Recognizing a strand and loop on a bacterial UPF0033 protein

A surface that mixes hydrocarbon with exposed peptide backbone makes conflicting demands on a binder. Its nonpolar side chains favor being covered, while its polar groups lose water on burial and need new hydrogen-bond partners. The site examined here, on a bacterial UPF0033 domain-containing protein, posed this problem across a helix, a strand and the adjoining loop. The binder was a nanobody of 112 residues.

Target sequence: MSEEIKVDKVMDLKGLPCPMPILKVTKGIKEVEIGQVIEVWSTDPGSINDFPSWARTRGHEILKIDPNGTVTKFYIKRLV

Starting nanobody: EVQLVESGGGLVQAGGSLRLSCVASGITFGDYLHAWYRQPPGNERDWVATITSHVEVYADSVKGRFTVSRDNAKNTLYLQMNSLEPEDTATYYCWDGRVRIWGQGTLVTVSS

All structures and binding outcomes described here were computed, and none was measured. Residues are numbered sequentially along each chain, without an antibody numbering scheme. Each design was made from, and compared with, the best one so far, called the parent.

In the starting model, the nanobody's CDR2 lay against target helix residues Ile48, Asn49 and Pro52 and along the strand from Ile62 to Ile65. CDR3 met the target loop at Pro67, Asn68 and Gly69. From CDR1, Leu33 touched target Ile48 and Pro67, and framework residues Tyr37, Trp47 and Trp102 contacted the strand and loop. Mutations below always refer to the nanobody.

The first design combined Tyr32Gly in CDR1 with Tyr58Glu in CDR2. Tyr32 had no consistent target contact, and Tyr58 only grazed target Leu63. Predicted binding was essentially unchanged, and the parent was kept. The new residues were just as peripheral, although nanobody Val57 lost contact with target Lys64 and Ile65. Neither aromatic ring appeared to contribute much.

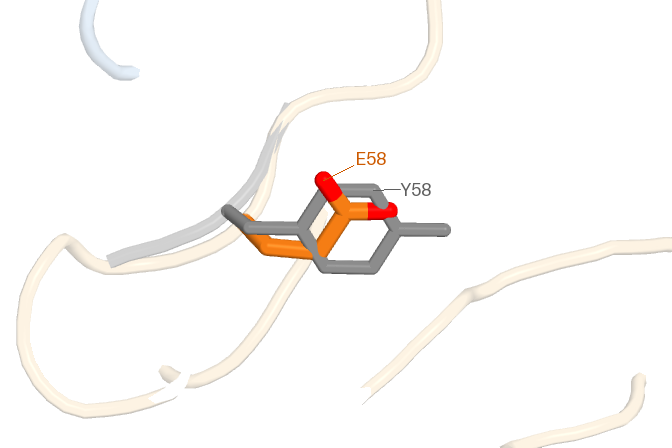
Tyr58Glu is shown with the old side chain in gray and the new one in orange; target residues, blue in the close-ups, are too distant to appear here. Dashes in these pictures mark polar contacts in a single prediction; the text counts only contacts that most of the models share.

Arg100Ile changed a CDR3 residue that donated a hydrogen bond to the backbone of target Gly69. The mutation was computed to be unfavorable and was dropped. No reliable bound arrangement emerged. The short, branched isoleucine side chain cannot donate a hydrogen bond, which may have weakened the hold on the loop.

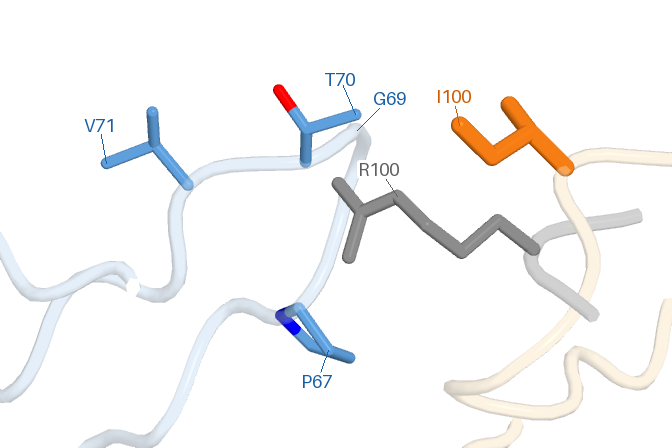
Arg100Ile is shown beside target Pro67, Gly69, Thr70 and Val71.

Val55Phe in CDR2 was paired with Trp95Leu in CDR3. Val55 had rested on target Pro52, and Trp95 on Pro67 and Asn68. The modelled interaction got stronger, and this design became the parent. Phe55 reached target Ile62 and Ile65 as well as Pro52, while Leu95 kept only Pro67. Nanobody Arg100 gained hydrogen bonds to target Thr72 and the Val71 backbone, whereas His54 lost target Asn49 and Val57 lost Ile62. The phenyl ring plausibly filled a nonpolar patch between helix and strand, and the smaller leucine may have made room for the arginine. Their contributions were not separated.

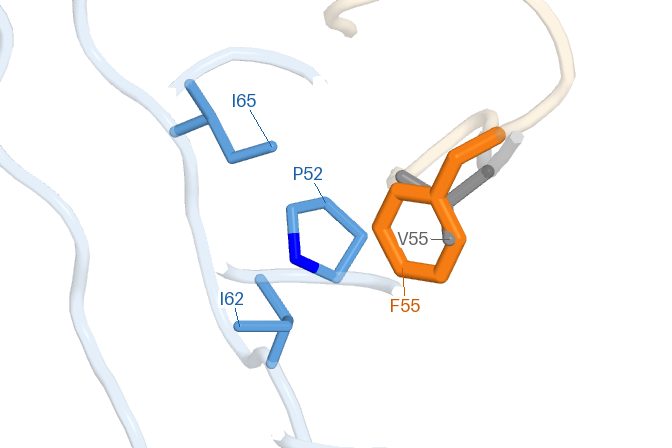
Val55Phe is shown with target Pro52, Ile62 and Ile65.

Thr50Leu, Ser53Asp and Val57Asn altered CDR2 together. Thr50 had lain against target Ile65 and hydrogen-bonded to its backbone, the Ser53 backbone had bonded to Asn49, and Val57 had covered Leu63, Lys64 and Ile65. Predicted binding was greatly reduced, and the parent stayed. The complex could not be modelled with confidence. Losing the hydroxyl at 50 or putting a polar amide on the strand's hydrocarbon could each have been costly, as could the new charge at 53.

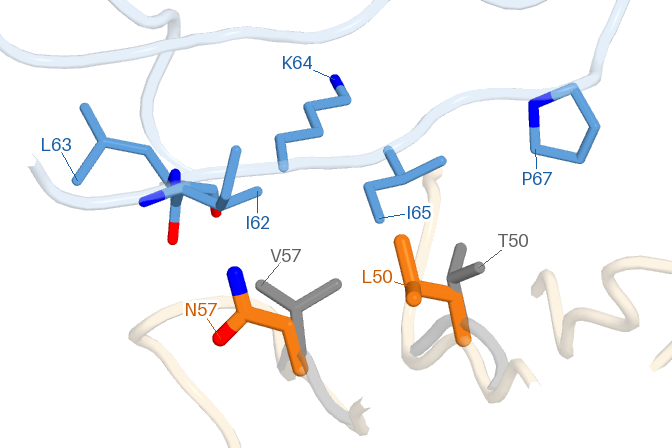
Val57Asn and Thr50Leu are overlaid on the parent's pose near target Ile62, Leu63, Lys64, Ile65 and Pro67.

Thr52Val replaced a hydroxyl with a methyl group in CDR2, where the threonine touched target Ile48 and hydrogen-bonded to Asn49. The design ranked about level with the parent and was not adopted. Val52 simply leaned on Asn49. A hydrogen bond that competes with water may be worth little on balance, and this one seemed dispensable.

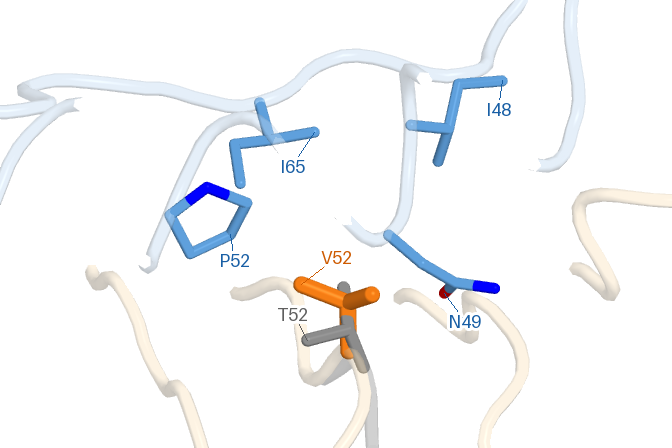
Thr52Val is shown among target Ile48, Asn49, Pro52 and Ile65.

The next design carried Thr50Val, Ala59Leu and Arg100Tyr. Thr50 bonded to the target's Ile65 backbone, and Ala59 in CDR2 had no stable contact. Arg100 now bonded to target Thr72 and the backbone of Pro67, Gly69 and Val71. The combination was computed to be strongly unfavorable and was discarded. It gave no dependable pose. Valine mimics threonine's shape without its hydroxyl, and tyrosine cannot reproduce arginine's spread of donors, so polar anchoring was probably lost on both strand and loop.

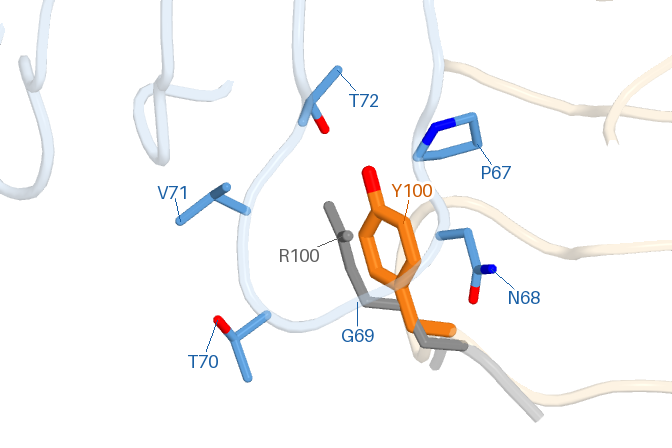
Arg100Tyr is overlaid on the parent's pose beside target residues Pro67 through Thr72.

Val57Glu and Arg100Thr changed the valine covering target Leu63 through Ile65 and the arginine bonded to the loop. This design ranked far lower, leaving the parent in place. Its position on the target was uncertain. Glutamate might have paired with target Lys64, but it also brought charge to a largely nonpolar contact, and threonine was probably too short to span the loop. Either could account for the loss.

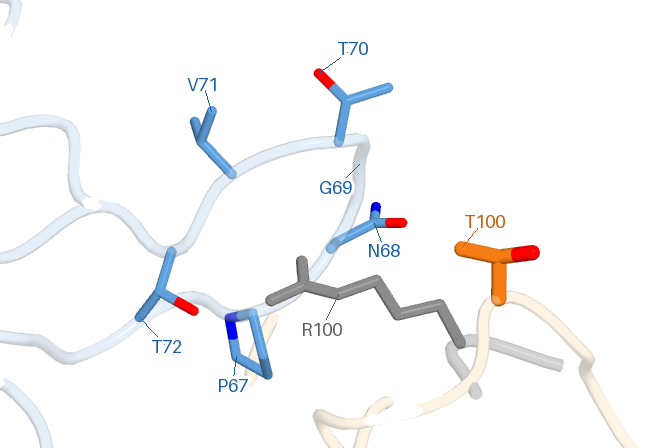
Arg100Thr is overlaid on the parent's pose with target residues Pro67 through Thr72.

Leu95Lys and Arg100Leu moved the positive charge within CDR3. Leu95 had touched target Pro67, and Arg100 had bonded to the loop backbone and Thr72. Predicted binding was about the same, so the parent was retained. Lys95 brushed target Pro67, Asn68 and Gly69, and Leu100 settled against Gly69. Nanobody Ser53 gained a hydrogen bond to target Asn49, while Tyr37 and Trp102 lost packing against Asp66 and Asn68, respectively. The lysine may have partly stood in for the arginine, but the contacts did not clearly explain why the exchange cost so little.

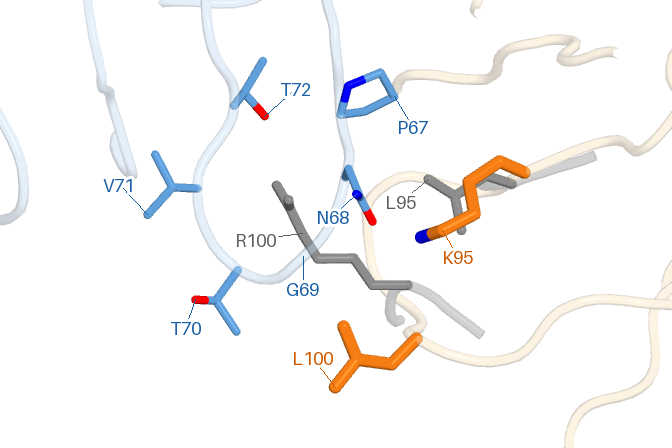
Arg100Leu and Leu95Lys are shown against target residues Pro67 through Thr72.

Asp31Ser, Thr50Met and Gly97Pro placed a mutation in each CDR. Asp31 had only skimmed target Asn49 and Gly97 had skimmed Pro67, while Thr50 held the Ile65 backbone. The modelled interaction got much weaker, and the mutations were abandoned. No trustworthy complex was obtained. Methionine removed the hydroxyl and added length beside the strand, although proline could also have distorted CDR3.

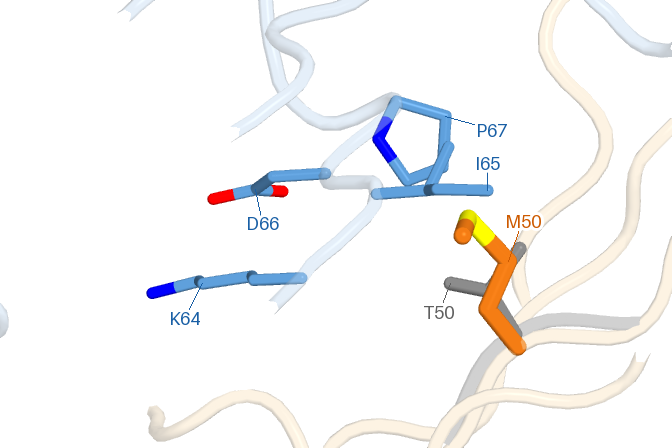
Thr50Met is overlaid on the parent's pose near target Lys64, Ile65, Asp66 and Pro67.

Thr50Ser removed a methyl group from the residue that touched target Ile65 and bonded to its backbone. Predicted binding improved, and this became the new parent. Ser50 preserved both interactions, and nanobody Leu33 now reached Ile65 too. The smaller side chain probably allowed a closer fit while keeping the backbone partnered. That reading also suited the earlier designs with leucine, valine or methionine here, though each had carried other mutations.

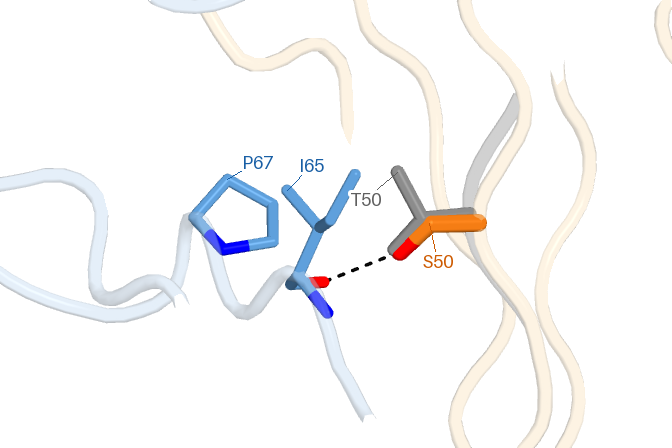
Thr50Ser is shown with target Ile65 and Pro67.

Ala59Leu and Gly97Ala enlarged residues that had marginal contact with target Glu3 and Pro67, respectively. The pair was computed to be roughly neutral and was not carried forward. Leu59 lay against Glu3 and Ala97 against Pro67, but nanobody Arg100 lost its packing on Pro67. The added contacts may have been too small to matter, or were offset by that loss.

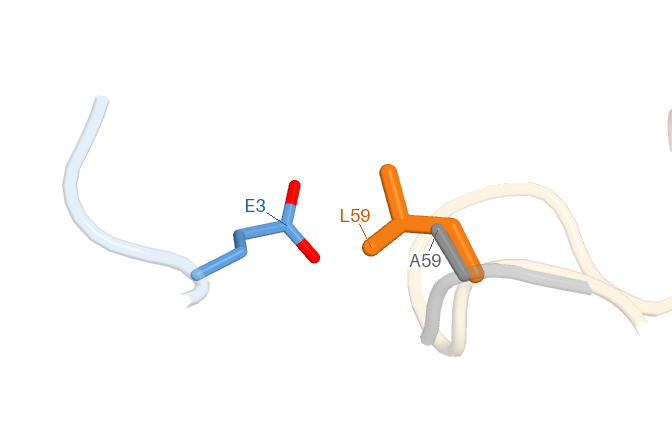
Ala59Leu is shown next to target Glu3.

Thr52Val, Gly97Ala and Arg100His were then combined. Thr52 had contacted target Ile48 and Asn49, Gly97 had grazed Pro67, and Arg100 had both covered Pro67 and bonded to the loop. The design ranked lower and was set aside. Val52 rested on Asn49, Ala97 scarcely met Pro67, and His100 made only glancing contact with Pro67 and Gly69. Nanobody Ser53 also lost its backbone bond to Asn49, and Val57 left Lys64. Since the other mutations had appeared in neutral designs, histidine was the likeliest cause.

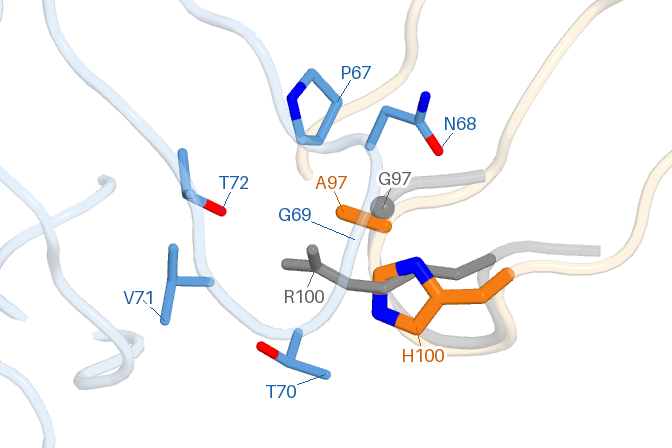
Arg100His and Gly97Ala are shown beside target residues Pro67 through Thr72.

Another design joined Ala59Leu, at the fringe near target Glu3, with Arg100His, at the residue bonded to the loop and Thr72. Predicted binding was sharply reduced, and the parent stood. Leu59 again met Glu3, His100 hardly reached Pro67 and Gly69, and the bond from the Ser53 backbone to target Asn49 was absent. Extra peripheral packing apparently could not replace the lost hydrogen bonds.

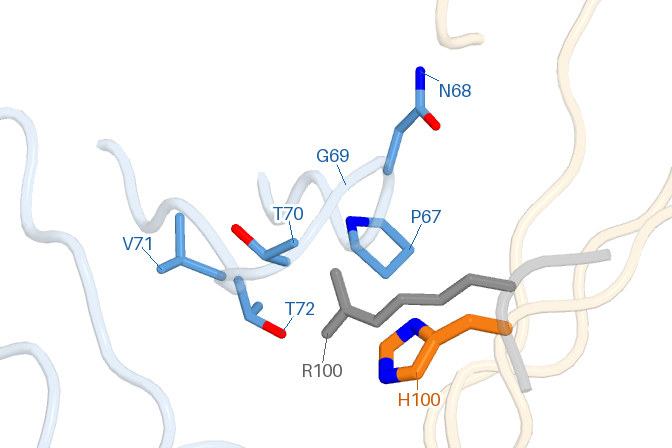
Arg100His is shown with the target segment from Pro67 to Thr72.

Ala35Asp, Tyr58Phe and Gly97Phe came next. Ala35 in CDR1 had sat against target Pro67, while Tyr58 and Gly97 lightly touched Leu63 and Pro67, respectively. The modelled interaction got far weaker, and the design was rejected. No well-defined binding mode was found. A carboxylate buried against proline would be poorly solvated, and a phenyl ring replacing glycine could crowd the same spot. Both seemed likelier causes than the change at the tolerant position 58.

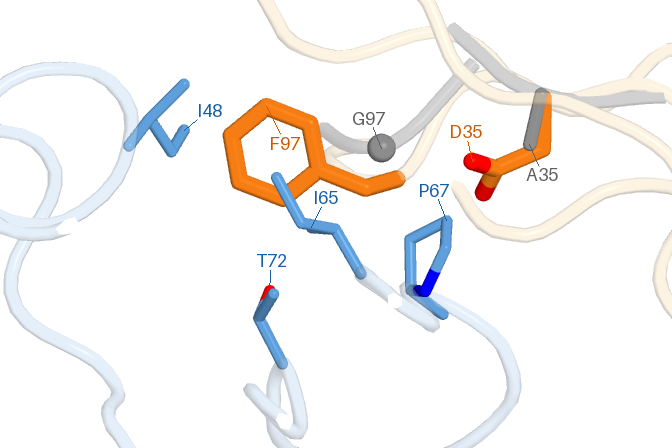
Gly97Phe and Ala35Asp are overlaid on the parent's pose near target Ile48, Ile65, Pro67 and Thr72.

Arg100His was also made alone, replacing the side chain that bonded to target Thr72 and the backbone of Pro67, Gly69 and Val71. It was computed to be highly unfavorable, and arginine was kept. His100 bonded only to the Pro67 backbone, and a new contact between nanobody Asp46 and target Ser2 did not make up the difference. Histidine was thus sufficient for a large loss, probably because it is shorter, usually uncharged and unable to bridge the loop.

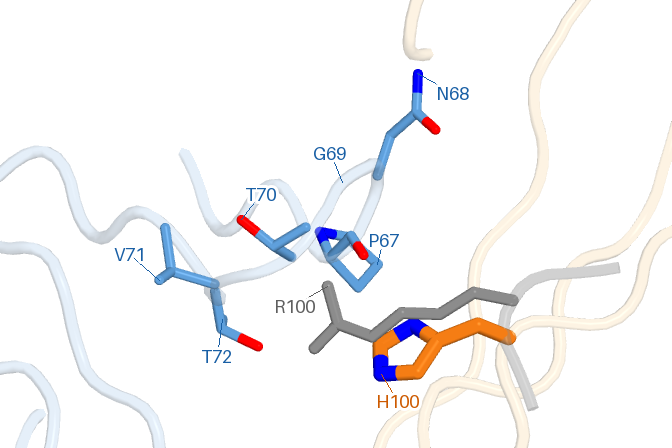
The single mutation Arg100His is shown facing target residues Pro67 through Thr72.

Leu33Gln, Ser50Ile and Phe55Leu changed residues that converged on target Ile65. Leu33 also touched Ile48 and Pro67, Ser50 bonded to the Ile65 backbone, and Phe55 covered Pro52 and Ile62. The design ranked much lower and was not kept. Its placement was unreliable. It introduced polarity into a nonpolar cluster, removed the hydroxyl and shrank the side chain spanning helix and strand, any of which could have contributed.

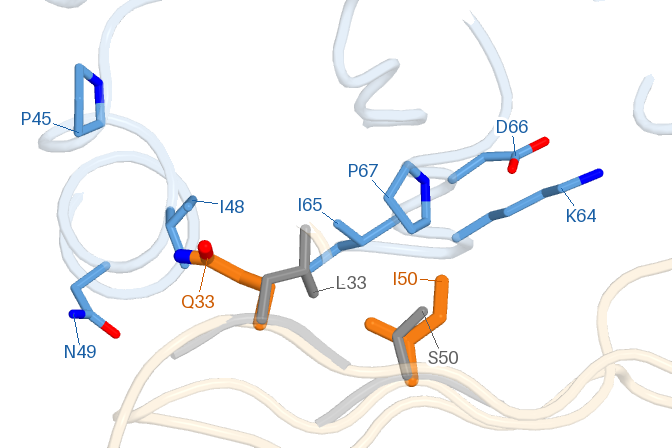
Leu33Gln and Ser50Ile are overlaid on the parent's pose near target Ile48, Asn49, Ile65 and Pro67.

Phe29Leu in CDR1 was combined with Ser53Asn and Ala59Leu in CDR2. Phe29 had no persistent target contact, Ser53 bonded through its backbone to target Asn49, and Ala59 grazed Glu3. Predicted binding improved, and all three mutations were carried forward. Leu29 remained away from the target, Asn53 only brushed Asn49, and Leu59 lay against Glu3. The contacts did not explain the gain well, since Leu59 had made the same contact in a neutral design. A subtle change in CDR conformation was one possibility.

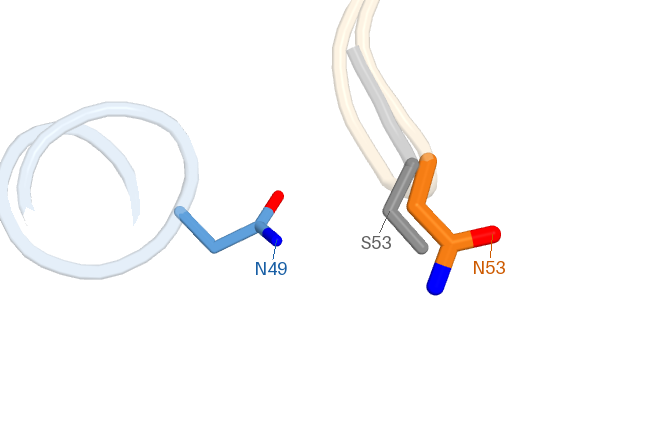
Ser53Asn is shown next to target Asn49.

This design was the best overall. It carried Phe29Leu, Thr50Ser, Ser53Asn, Val55Phe, Ala59Leu and Trp95Leu, had a confidently predicted interface, and ranked far higher than the starting nanobody.

Final nanobody: EVQLVESGGGLVQAGGSLRLSCVASGITLGDYLHAWYRQPPGNERDWVASITNHFEVYLDSVKGRFTVSRDNAKNTLYLQMNSLEPEDTATYYCLDGRVRIWGQGTLVTVSS

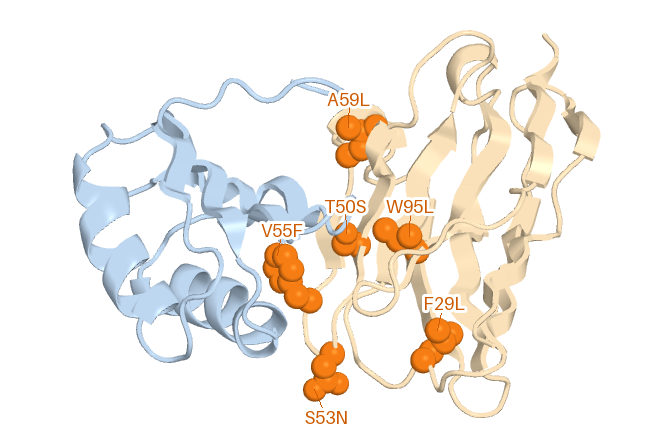
The whole final complex is shown with the target in pale blue, the nanobody in pale orange and the side chains that differ from the start as orange spheres.

The predictions favored nonpolar cover for target Ile48, Pro52, Ile62, Ile65 and Pro67, supplied by nanobody Leu33, Ala35, Phe55, Val57 and Leu95. Beside the target's Ile65 backbone they favored a small hydroxyl side chain at position 50, with serine ahead of threonine. For the loop backbone and Thr72 they favored the long reach and hydrogen-bond donors of Arg100, whose replacement was tolerated only when Leu100 accompanied Lys95. Framework Tyr37, Trp47 and Trp102 contacted the strand and loop in the best model but were never varied, while positions 32, 52 and 58 accepted the changes tried without much effect in at least one design.

The clearest mutations to avoid were histidine or isoleucine at 100. Designs with a nonpolar residue at 50, a polar or charged one at 33, 35 or 57, or proline or phenylalanine at 97 were also predicted to bind much more weakly, though those warnings came only from combined mutations. On the whole, the models favored covering this target's hydrocarbon closely while leaving its exposed backbone with hydrogen-bond partners.